# Nanobody substitutions against ribosomal protein L11 methyltransferase

The target was a gammaproteobacterial ribosomal protein L11 methyltransferase, possibly a single domain of the enzyme. The site combined an exposed β-strand edge with neighboring helices and loops, and the binder was a 122-residue nanobody (VHH).

Target sequence: MVANILAGPLRELAPIISTLPRQGGHLGLSGVLATQADSVAQAYQEQFTLDPVAEKEEWCRITGVKK

Starting nanobody: QVQLQESGGGLVQAGGSLRLSCAASGTTGSINYAGWYRQAPGKERELVAGITRGGGTTYADSVKGRFTISRDNAKNTVYLQMNSLKPEDTAVYYCAVMTIQGGDDVEVDFYWGQGTQVTVSS

Predicted starting complex, target first:
Amino acid sequence: MVANILAGPLRELAPIISTLPRQGGHLGLSGVLATQADSVAQAYQEQFTLDPVAEKEEWCRITGVKK
Amino acid sequence: QVQLQESGGGLVQAGGSLRLSCAASGTTGSINYAGWYRQAPGKERELVAGITRGGGTTYADSVKGRFTISRDNAKNTVYLQMNSLKPEDTAVYYCAVMTIQGGDDVEVDFYWGQGTQVTVSS
């Protein structure tokens, strides 16, 4: 159900993308709509310690460190 | 960086067809996903169709059987063939691509086009 939202590819591919950084490695997600920030962050929060979401107008950037 | 240019939108009668094009330029070799999204007034932007680097496709239920996404790797262009158009297909259509770069530090970027208006009259 959630896979059909605007941020679907980021959520759908999260299991694969989350494996790419090594422990202590950094993740950056850019070009995310601010209205979708919580939905996208939810898909990565288990594997990453996420920073507060950085918003600029209608866009946001989500960053974190691999646990 | 990736830049996207959409074309092919316009006004069409119900039952008609349009073909949207999205030409990508810049560092396009890292594109892992491309898709078409649409947004009607007062509604959220929704996925219409997506295509992966490997050629796998995904469609919204509302467009299955009527719309076809494809890509031409030689031209770095993604297409959306829209047949049997209905008034409810009226929206701004956006092309989007996703890039993934890096090793231990990973950067995932979504790039969006400016949008092209599709209007389907009854």

Residues were numbered sequentially along each chain, without an antibody numbering scheme. All structures came from modelling, and every effect on binding was predicted from those structures rather than measured.

In the starting complex, the binder's CDR3 lay along the target's strand. Binder Val106, Val108 and Phe110 hydrogen-bonded through their backbone to target His26, Gly28 and Ser30, while their side chains met a hydrophobic surface that included target Pro9, Leu10, Ile17 and Leu20. Binder Glu107 formed a salt bridge with target Arg61. Each trial was made on, and compared with, the best design so far, called the incumbent.

## Trial 1: Binder position 110

The first substitution was phenylalanine 110 to leucine, in CDR3. The ring had rested on target Pro9, Leu10 and Gly31. Scoring the substitution suggested essentially unchanged binding, and the starting design stayed.

Leucine kept the Gly31 contact and the backbone bond to Ser30 but fell short of Pro9 and Leu10. Binder Met98 also lost target Leu10. The ring's extra reach was apparently dispensable.

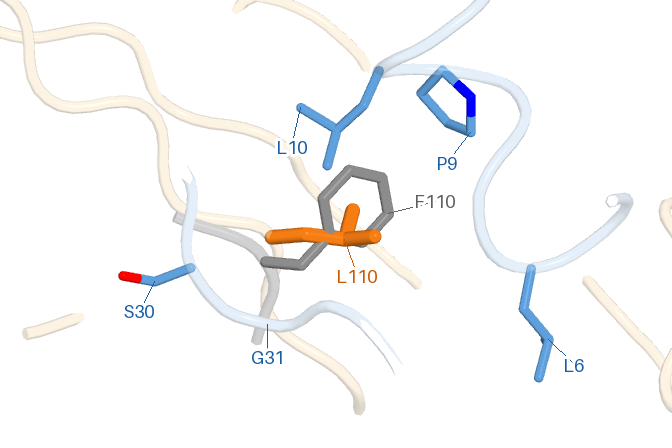
Phenylalanine 110 to leucine near target Pro9, Leu10 and Gly31, with the old side chain gray, the new one orange and target residues blue. Only one of the repeated predictions is pictured each time, with dashes for its possible hydrogen bonds; the text goes by what most predictions agree on, which may be fewer bonds.

## Trial 2: Binder positions 103, 106 and 108

Three CDR3 substitutions came together: glycine 103 to arginine, valine 106 to isoleucine and valine 108 to threonine. Gly103 had grazed target Leu20 and Pro21, Val106 had sat against those residues and Leu27, and Val108 had met Ile17 and Leu29. The variant showed reduced predicted binding and was dropped.

No reliable binding geometry emerged. Threonine may have put a hydroxyl in a hydrophobic spot, but no substitution was tested alone.

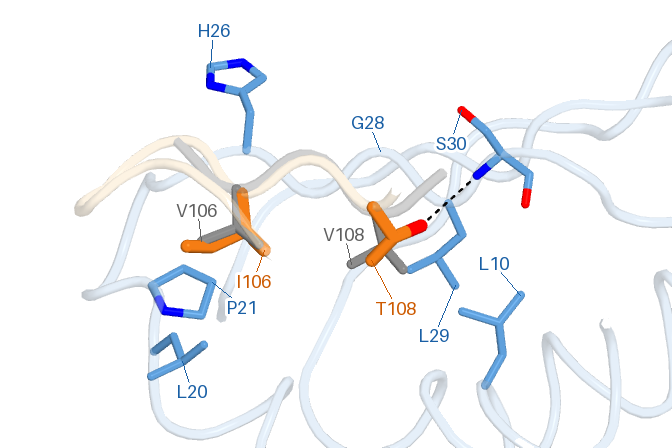
Valine 106 to isoleucine and valine 108 to threonine, with target Leu10, Leu20, Pro21 and Leu29.

## Trial 3: Binder positions 103 and 106

This trial paired glycine 103 to lysine with valine 106 to alanine. Both old residues had faced target Leu20 and Pro21, and the valine had also reached Leu27. Binding held steady in the model, so the incumbent remained.

Lysine only brushed Leu20. Alanine lost Leu27 but kept Leu20, Pro21 and its backbone bonds, while binder Glu107 lost its hydrogen bond to target Ser30. Backbone pairing may have mattered more at 106 than side-chain bulk.

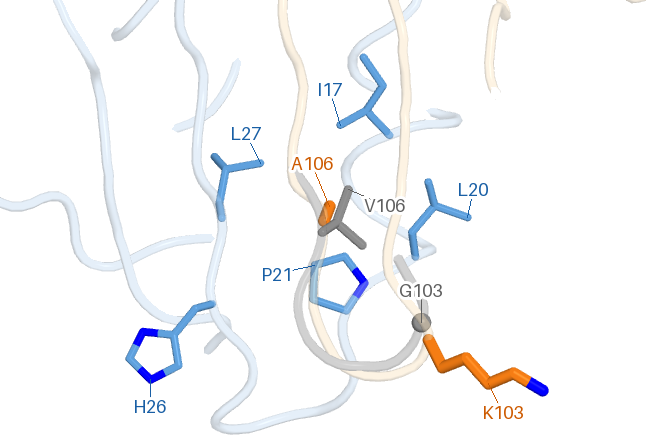
Valine 106 to alanine and glycine 103 to lysine, with target Leu20, Pro21 and Leu27.

## Trial 4: Binder position 110

Changing phenylalanine 110 to tyrosine added a hydroxyl to the ring that lay on target Pro9, Leu10 and Gly31. In the model, the variant seemed to bind about as strongly as the incumbent, and it was not kept.

Tyrosine reproduced the old contacts, and its hydroxyl apparently found no useful partner.

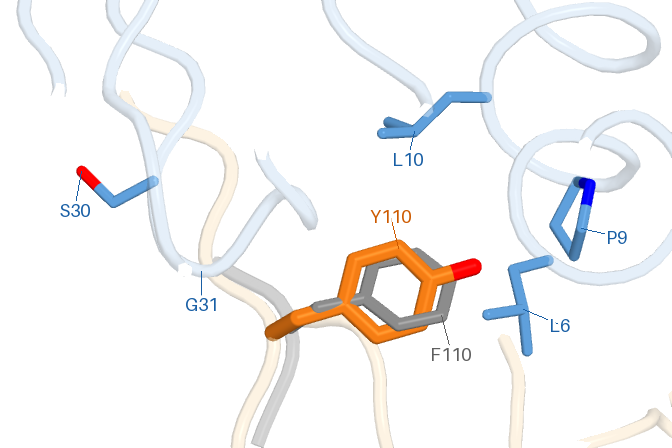
Phenylalanine 110 to tyrosine, with target Pro9, Leu10, Ser30 and Gly31.

## Trial 5: Binder position 109

The substitution was aspartate 109 to threonine, at a CDR3 residue that had only skimmed target Ser30. According to the prediction, the variant bound better, and it became the incumbent.

Threonine settled against Ser30. Its β-branched side chain generally favors an extended backbone, whereas aspartate is a poor strand former, so it may have steadied the segment paired with the target. Removing a charge could also have helped.

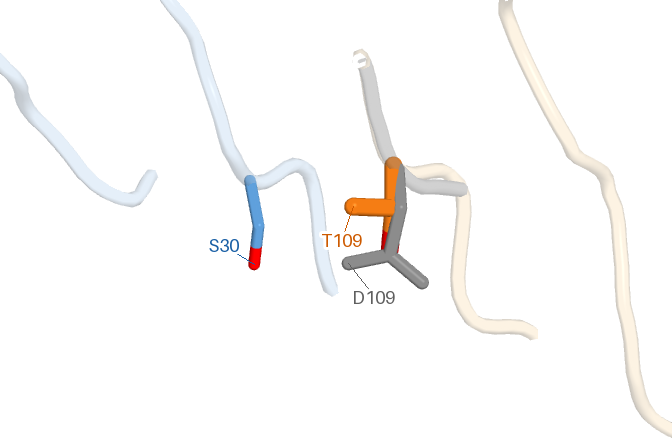
Aspartate 109 to threonine beside target Ser30.

## Trial 6: Binder positions 33, 107 and 109

This trial combined tyrosine 33 to valine, in CDR1, with glutamate 107 to asparagine and threonine 109 to asparagine. Tyr33 had covered target Pro9, Glu107 had engaged Gly28, Ser30 and Arg61, and Thr109 had touched Ser30. Scoring suggested much poorer binding, and the variant was discarded.

The model could not place the nanobody with confidence. Losing the ring, losing the charge that paired with Arg61 and weakening the strand were all plausible causes.

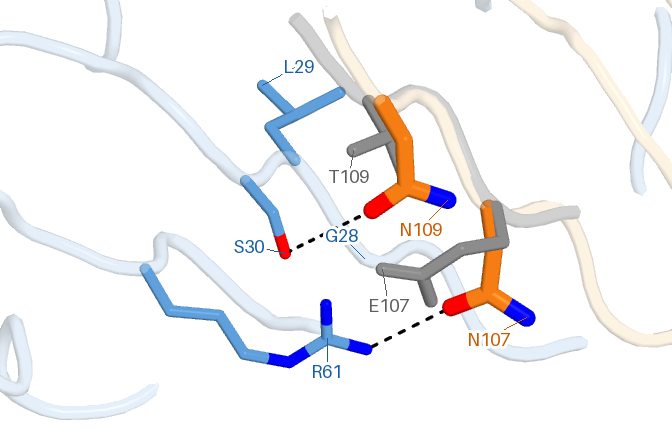
Glutamate 107 to asparagine and threonine 109 to asparagine, with target Gly28, Ser30 and Arg61.

## Trial 7: Binder positions 33, 109 and 110

The substitutions were tyrosine 33 to lysine, threonine 109 to proline and phenylalanine 110 to methionine. The old residues had contacted, respectively, target Pro9, Ser30 and the Pro9–Leu10–Gly31 patch. The variant showed little change in predicted binding, and the incumbent stood.

Lysine formed a salt bridge with target Glu12 and leaned on Leu13, while methionine kept the phenylalanine's contacts. Proline scarcely reached Ser30, and binder Glu107 lost its bond to that serine. Gains and losses may have cancelled.

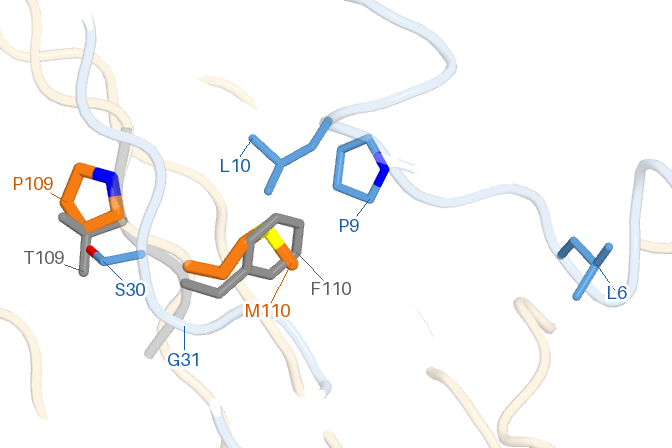
Phenylalanine 110 to methionine and threonine 109 to proline, with target Pro9, Leu10, Ser30 and Gly31.

## Trial 8: Binder positions 100, 108 and 109

Here isoleucine 100 to leucine accompanied valine 108 to phenylalanine and threonine 109 to tyrosine. Ile100 had met target Ile17, Val108 had nestled among Leu10, Ile17 and Leu29, and Thr109 had touched Ser30. Binding dropped sharply in the model, and none was retained.

The complex had no dependable arrangement. A ring may have been too large for the valine's space, although the other substitutions could have contributed.

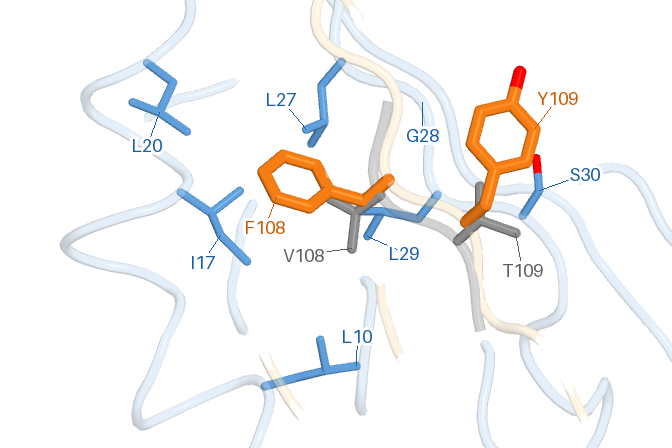
Valine 108 to phenylalanine and threonine 109 to tyrosine, with target Leu10, Ile17, Leu29 and Ser30.

## Trial 9: Binder positions 29, 33 and 110

Two CDR1 substitutions, glycine 29 to isoleucine and tyrosine 33 to tryptophan, joined phenylalanine 110 to leucine. Gly29 had made no lasting target contact, Tyr33 had covered target Pro9, and Phe110 had met Pro9, Leu10 and Gly31. The variant seemed, in the model, to bind far more strongly, and all three were carried forward.

Ile29 stayed off the target, Trp33 lay on Pro9, and Leu110 contacted Leu10 and Gly31. Elsewhere, binder Leu47, Asp61 and Met98 gained contacts with target Leu6, Asn4 and Pro9, respectively. Leu110 alone had been neutral in trial 1, which pointed to CDR1 or the combination. A broad indole suits a proline ring, but tryptophan's share was not isolated.

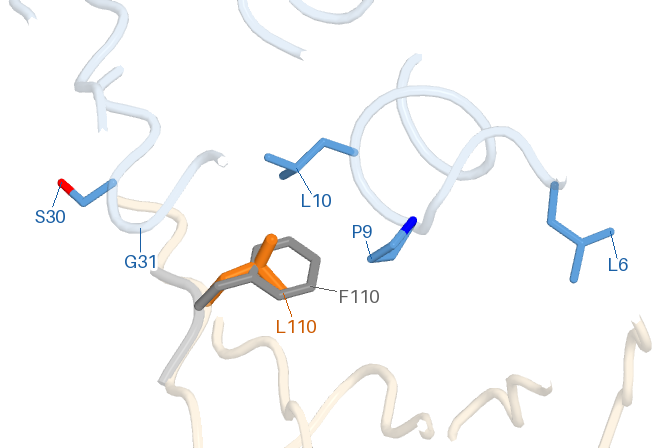
Phenylalanine 110 to leucine, with target Pro9, Leu10, Ser30 and Gly31.

## Trial 10: Binder positions 34 and 105

This trial made alanine 34 to serine in CDR1 and aspartate 105 to arginine in CDR3. Ala34 had no persistent target contact, and Asp105 had rested against target His26. The prediction was for better binding, and the variant became the incumbent.

Ser34 remained off the target. Arg105 kept the His26 contact but approached the like charge of target Arg61, and binder Glu107 lost its contacts with target Gly28 and Ser30. These contacts did not explain the gain.

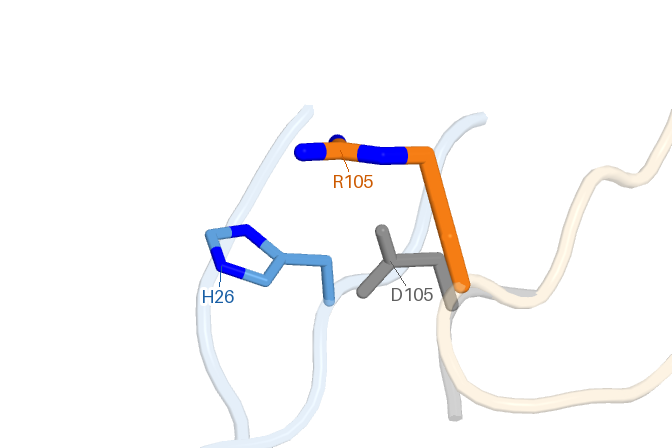
Aspartate 105 to arginine beside target His26.

## Trial 11: Binder positions 59, 106 and 109

The substitutions were tyrosine 59 to phenylalanine, in CDR2, valine 106 to isoleucine and threonine 109 to histidine. Tyr59 and Thr109 had only grazed target Leu6 and Ser30, respectively, while Val106 had sat against Leu20, Pro21 and Leu27. Scoring suggested poorer binding, so the incumbent stayed.

Each new residue kept its predecessor's contacts, leaving no visible cause. Crowding at 106 or weaker strand preference at 109 were possibilities.

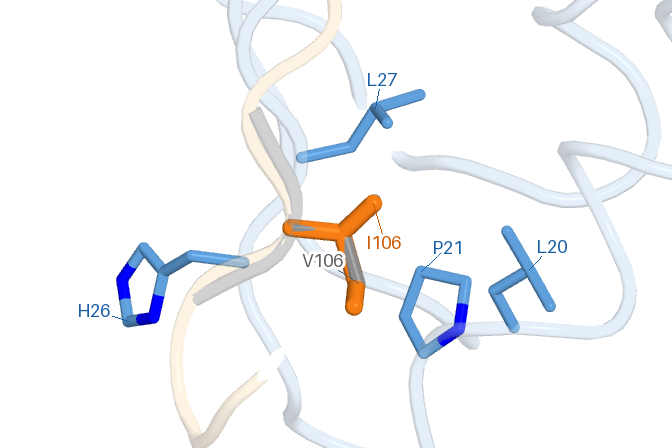
Valine 106 to isoleucine, with target Leu20, Pro21, His26 and Leu27.

## Trial 12: Binder position 110

The substitution was leucine 110 to threonine, where leucine had touched target Leu10 and Gly31. The variant showed essentially unchanged predicted binding and was not adopted.

Threonine kept Gly31 and the backbone bond to Ser30 but lost Leu10, and binder Met98 drew away from target Leu13 and Ile17. With the backbone paired, even a small polar residue apparently sufficed.

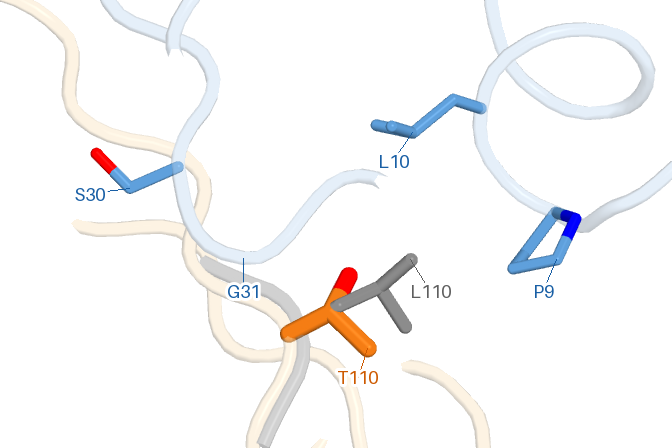
Leucine 110 to threonine, with target Leu10, Ser30 and Gly31.

## Trial 13: Binder position 105

This trial changed arginine 105 to histidine. The arginine had lain against target His26, close to Arg61. Modelled binding held steady, and arginine was retained.

Histidine kept the His26 contact without the like-charge pairing, and binder Glu107 regained target Gly28. Any repulsion from Arg61 had probably cost little.

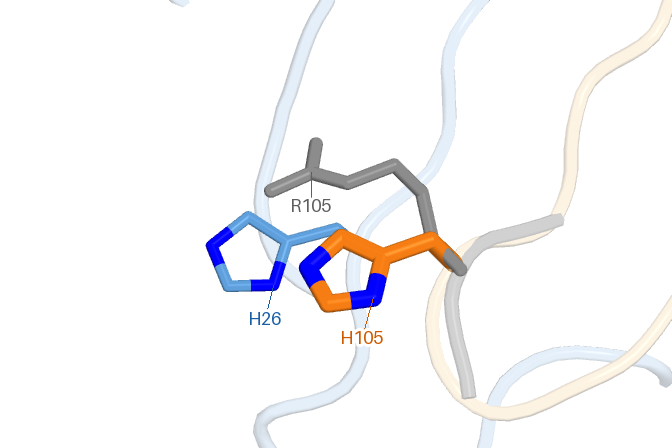
Arginine 105 to histidine beside target His26.

## Trial 14: Binder position 33

The substitution was tryptophan 33 to aspartate, at the CDR1 residue covering target Pro9. The modelled variant seemed to bind far less strongly than the incumbent and was rejected.

The nanobody shifted, and aspartate met target Ala7 instead. Binder Met98 lost target Pro9, and binder Asp61 lost its hydrogen bond and contact with target Asn4. A short acid probably could not cover the proline and may have been repelled by target Glu12, with which lysine had paired in trial 7.

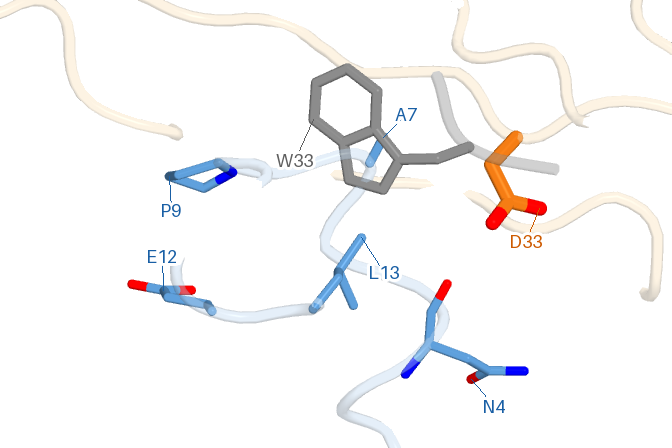
Tryptophan 33 to aspartate, with target Asn4, Ala7, Pro9 and Glu12.

## Trial 15: Binder positions 33, 105 and 108

This trial combined tryptophan 33 to tyrosine, arginine 105 to glycine and valine 108 to arginine. Trp33 had contacted target Pro9, Arg105 had met His26, and Val108 had sat among Leu10, Ile17 and Leu29. According to the prediction, the variant bound much worse, and it was set aside.

No trustworthy complex was obtained. A long, charged side chain in the hydrophobic space at 108 was the likeliest cause, though it was not tested separately.

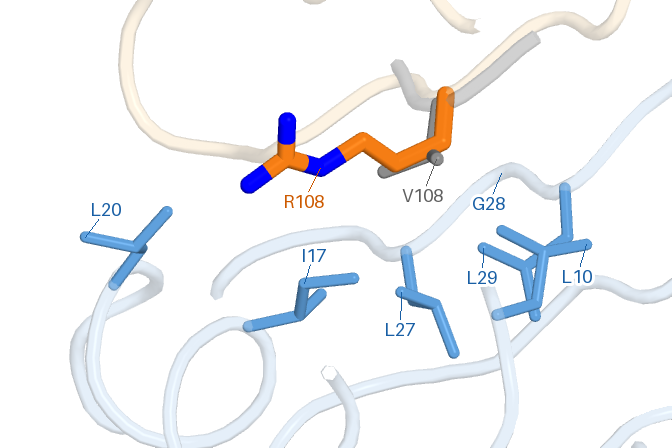
Valine 108 to arginine, with target Leu10, Ile17, Leu20 and Leu29.

## Trial 16: Binder positions 104 and 110

Here aspartate 104 to glycine came with leucine 110 to glutamate. Asp104 had brushed target Gly25 and His26, and Leu110 had met Leu10 and Gly31. Scoring suggested much poorer binding, and the incumbent remained.

Gly104 still grazed His26. Glutamate kept the backbone bond to Ser30 but lay against Pro9 and Leu10, where shielding a carboxylate from water would be costly. That would fit the tolerance for uncharged residues at 110, although glycine may also have loosened the loop.

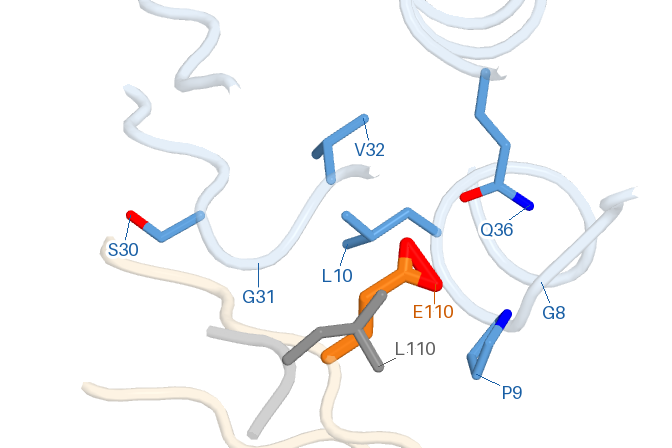
Leucine 110 to glutamate, with target Pro9, Leu10, Ser30 and Gly31.

## Trial 17: Binder position 105

The substitution arginine 105 to serine shortened the residue beside target His26 and Arg61. The variant showed about the same predicted binding and was not carried forward.

Serine touched His26 and hydrogen-bonded to its backbone. Binder Asp104 gained a backbone bond with target Arg22, while binder Met98 lost target Leu13. Since histidine and serine both matched arginine, the gain in trial 10 probably came from removing aspartate or introducing Ser34.

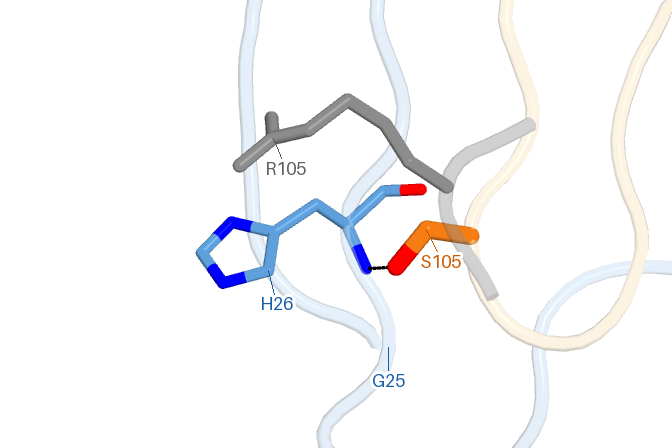
Arginine 105 to serine, with target Gly25 and His26.

## Trial 18: Binder positions 58 and 109

This trial paired threonine 58 to isoleucine, in CDR2, with threonine 109 to glutamine. Thr58 had lightly touched target Leu6 and Glu12, and Thr109 had skimmed Ser30. Binding fell steeply in the model, and both threonines stayed.

Ile58 grazed only Glu12, and binder Asp61 lost close contact with target Asn4. Gln109 sat against Ser30, so that contact alone was apparently insufficient. These small differences did not account for so large a drop.

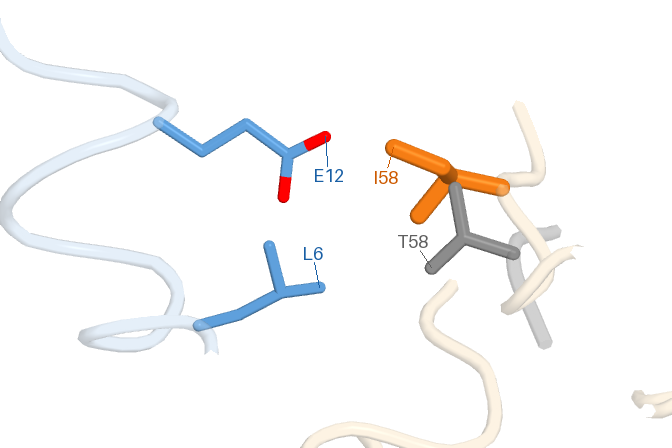
Threonine 58 to isoleucine, with target Leu6 and Glu12.

## Trial 19: Binder positions 58, 106 and 110

The substitutions were threonine 58 to valine, valine 106 to methionine and leucine 110 to tyrosine. Thr58 had brushed target Leu6 and Glu12, Val106 had met Leu20, Pro21 and Leu27, and Leu110 had touched Leu10 and Gly31. In the model, the variant seemed to bind far less strongly, and it was discarded.

Methionine additionally reached Ile17 and tyrosine reached Pro9, while Val58 grazed Ile5. However, binder Asp61 lost its hydrogen bond and contact with target Asn4. Tyr110 had been neutral in trial 4, so suspicion fell on the lost hydroxyl at 58 or the added bulk at 106.

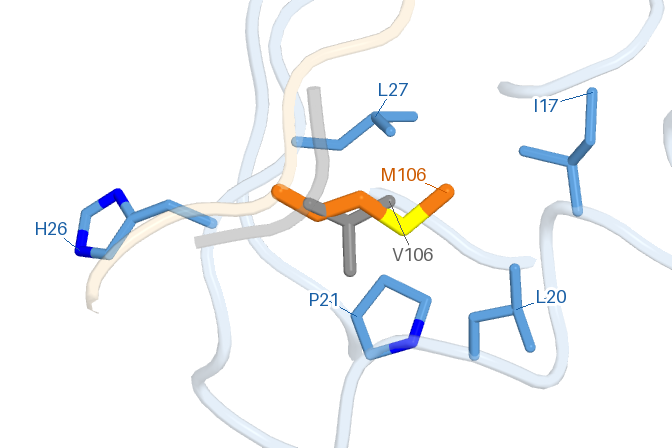
Valine 106 to methionine, with target Ile17, Leu20, Pro21 and Leu27.

## The final design

The best design was the incumbent from trial 10, which had a confidently modelled interface and was predicted to bind far better than the start. It carried threonine 109 from trial 5, isoleucine 29, tryptophan 33 and leucine 110 from trial 9, and serine 34 and arginine 105 from trial 10.

Final nanobody: QVQLQESGGGLVQAGGSLRLSCAASGTTISINWSGWYRQAPGKERELVAGITRGGGTTYADSVKGRFTISRDNAKNTVYLQMNSLKPEDTAVYYCAVMTIQGGDRVEVTLYWGQGTQVTVSS

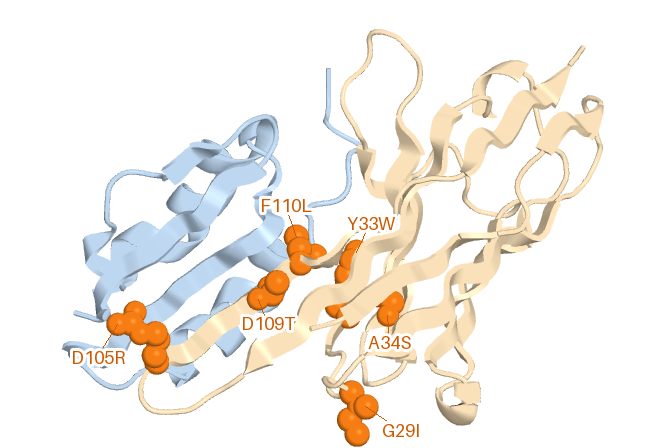
The whole final complex, with the target pale blue, the binder pale orange and side chains that differ from the start as orange spheres.

## What the target wanted from a binder

The predictions favored a CDR3 strand paired with target His26, Gly28 and Ser30 through binder positions 106, 108 and 110. Small hydrophobic residues suited 106 and 108. Alanine was tolerated at 106, whereas variants with larger residues there, or any replacement of Val108, fared worse, always alongside other substitutions. Threonine was preferred at 109, and the best design kept Glu107 opposite target Arg61. Position 110 accepted varied uncharged side chains, and 105 accepted arginine, histidine or serine.

Beyond the strand, the predictions favored covering target Pro9 with binder Trp33 and Met98. They also favored keeping binder Thr58 and the framework contacts of Leu47 with target Leu6, Asp61 with target Asn4, and Trp112 with target Gly31, Leu33 and Trp59. The clearest thing to avoid was aspartate at 33. Combined substitutions also argued against an acid at 110, bulk or polarity at 108, and hydrophobic replacements at 58.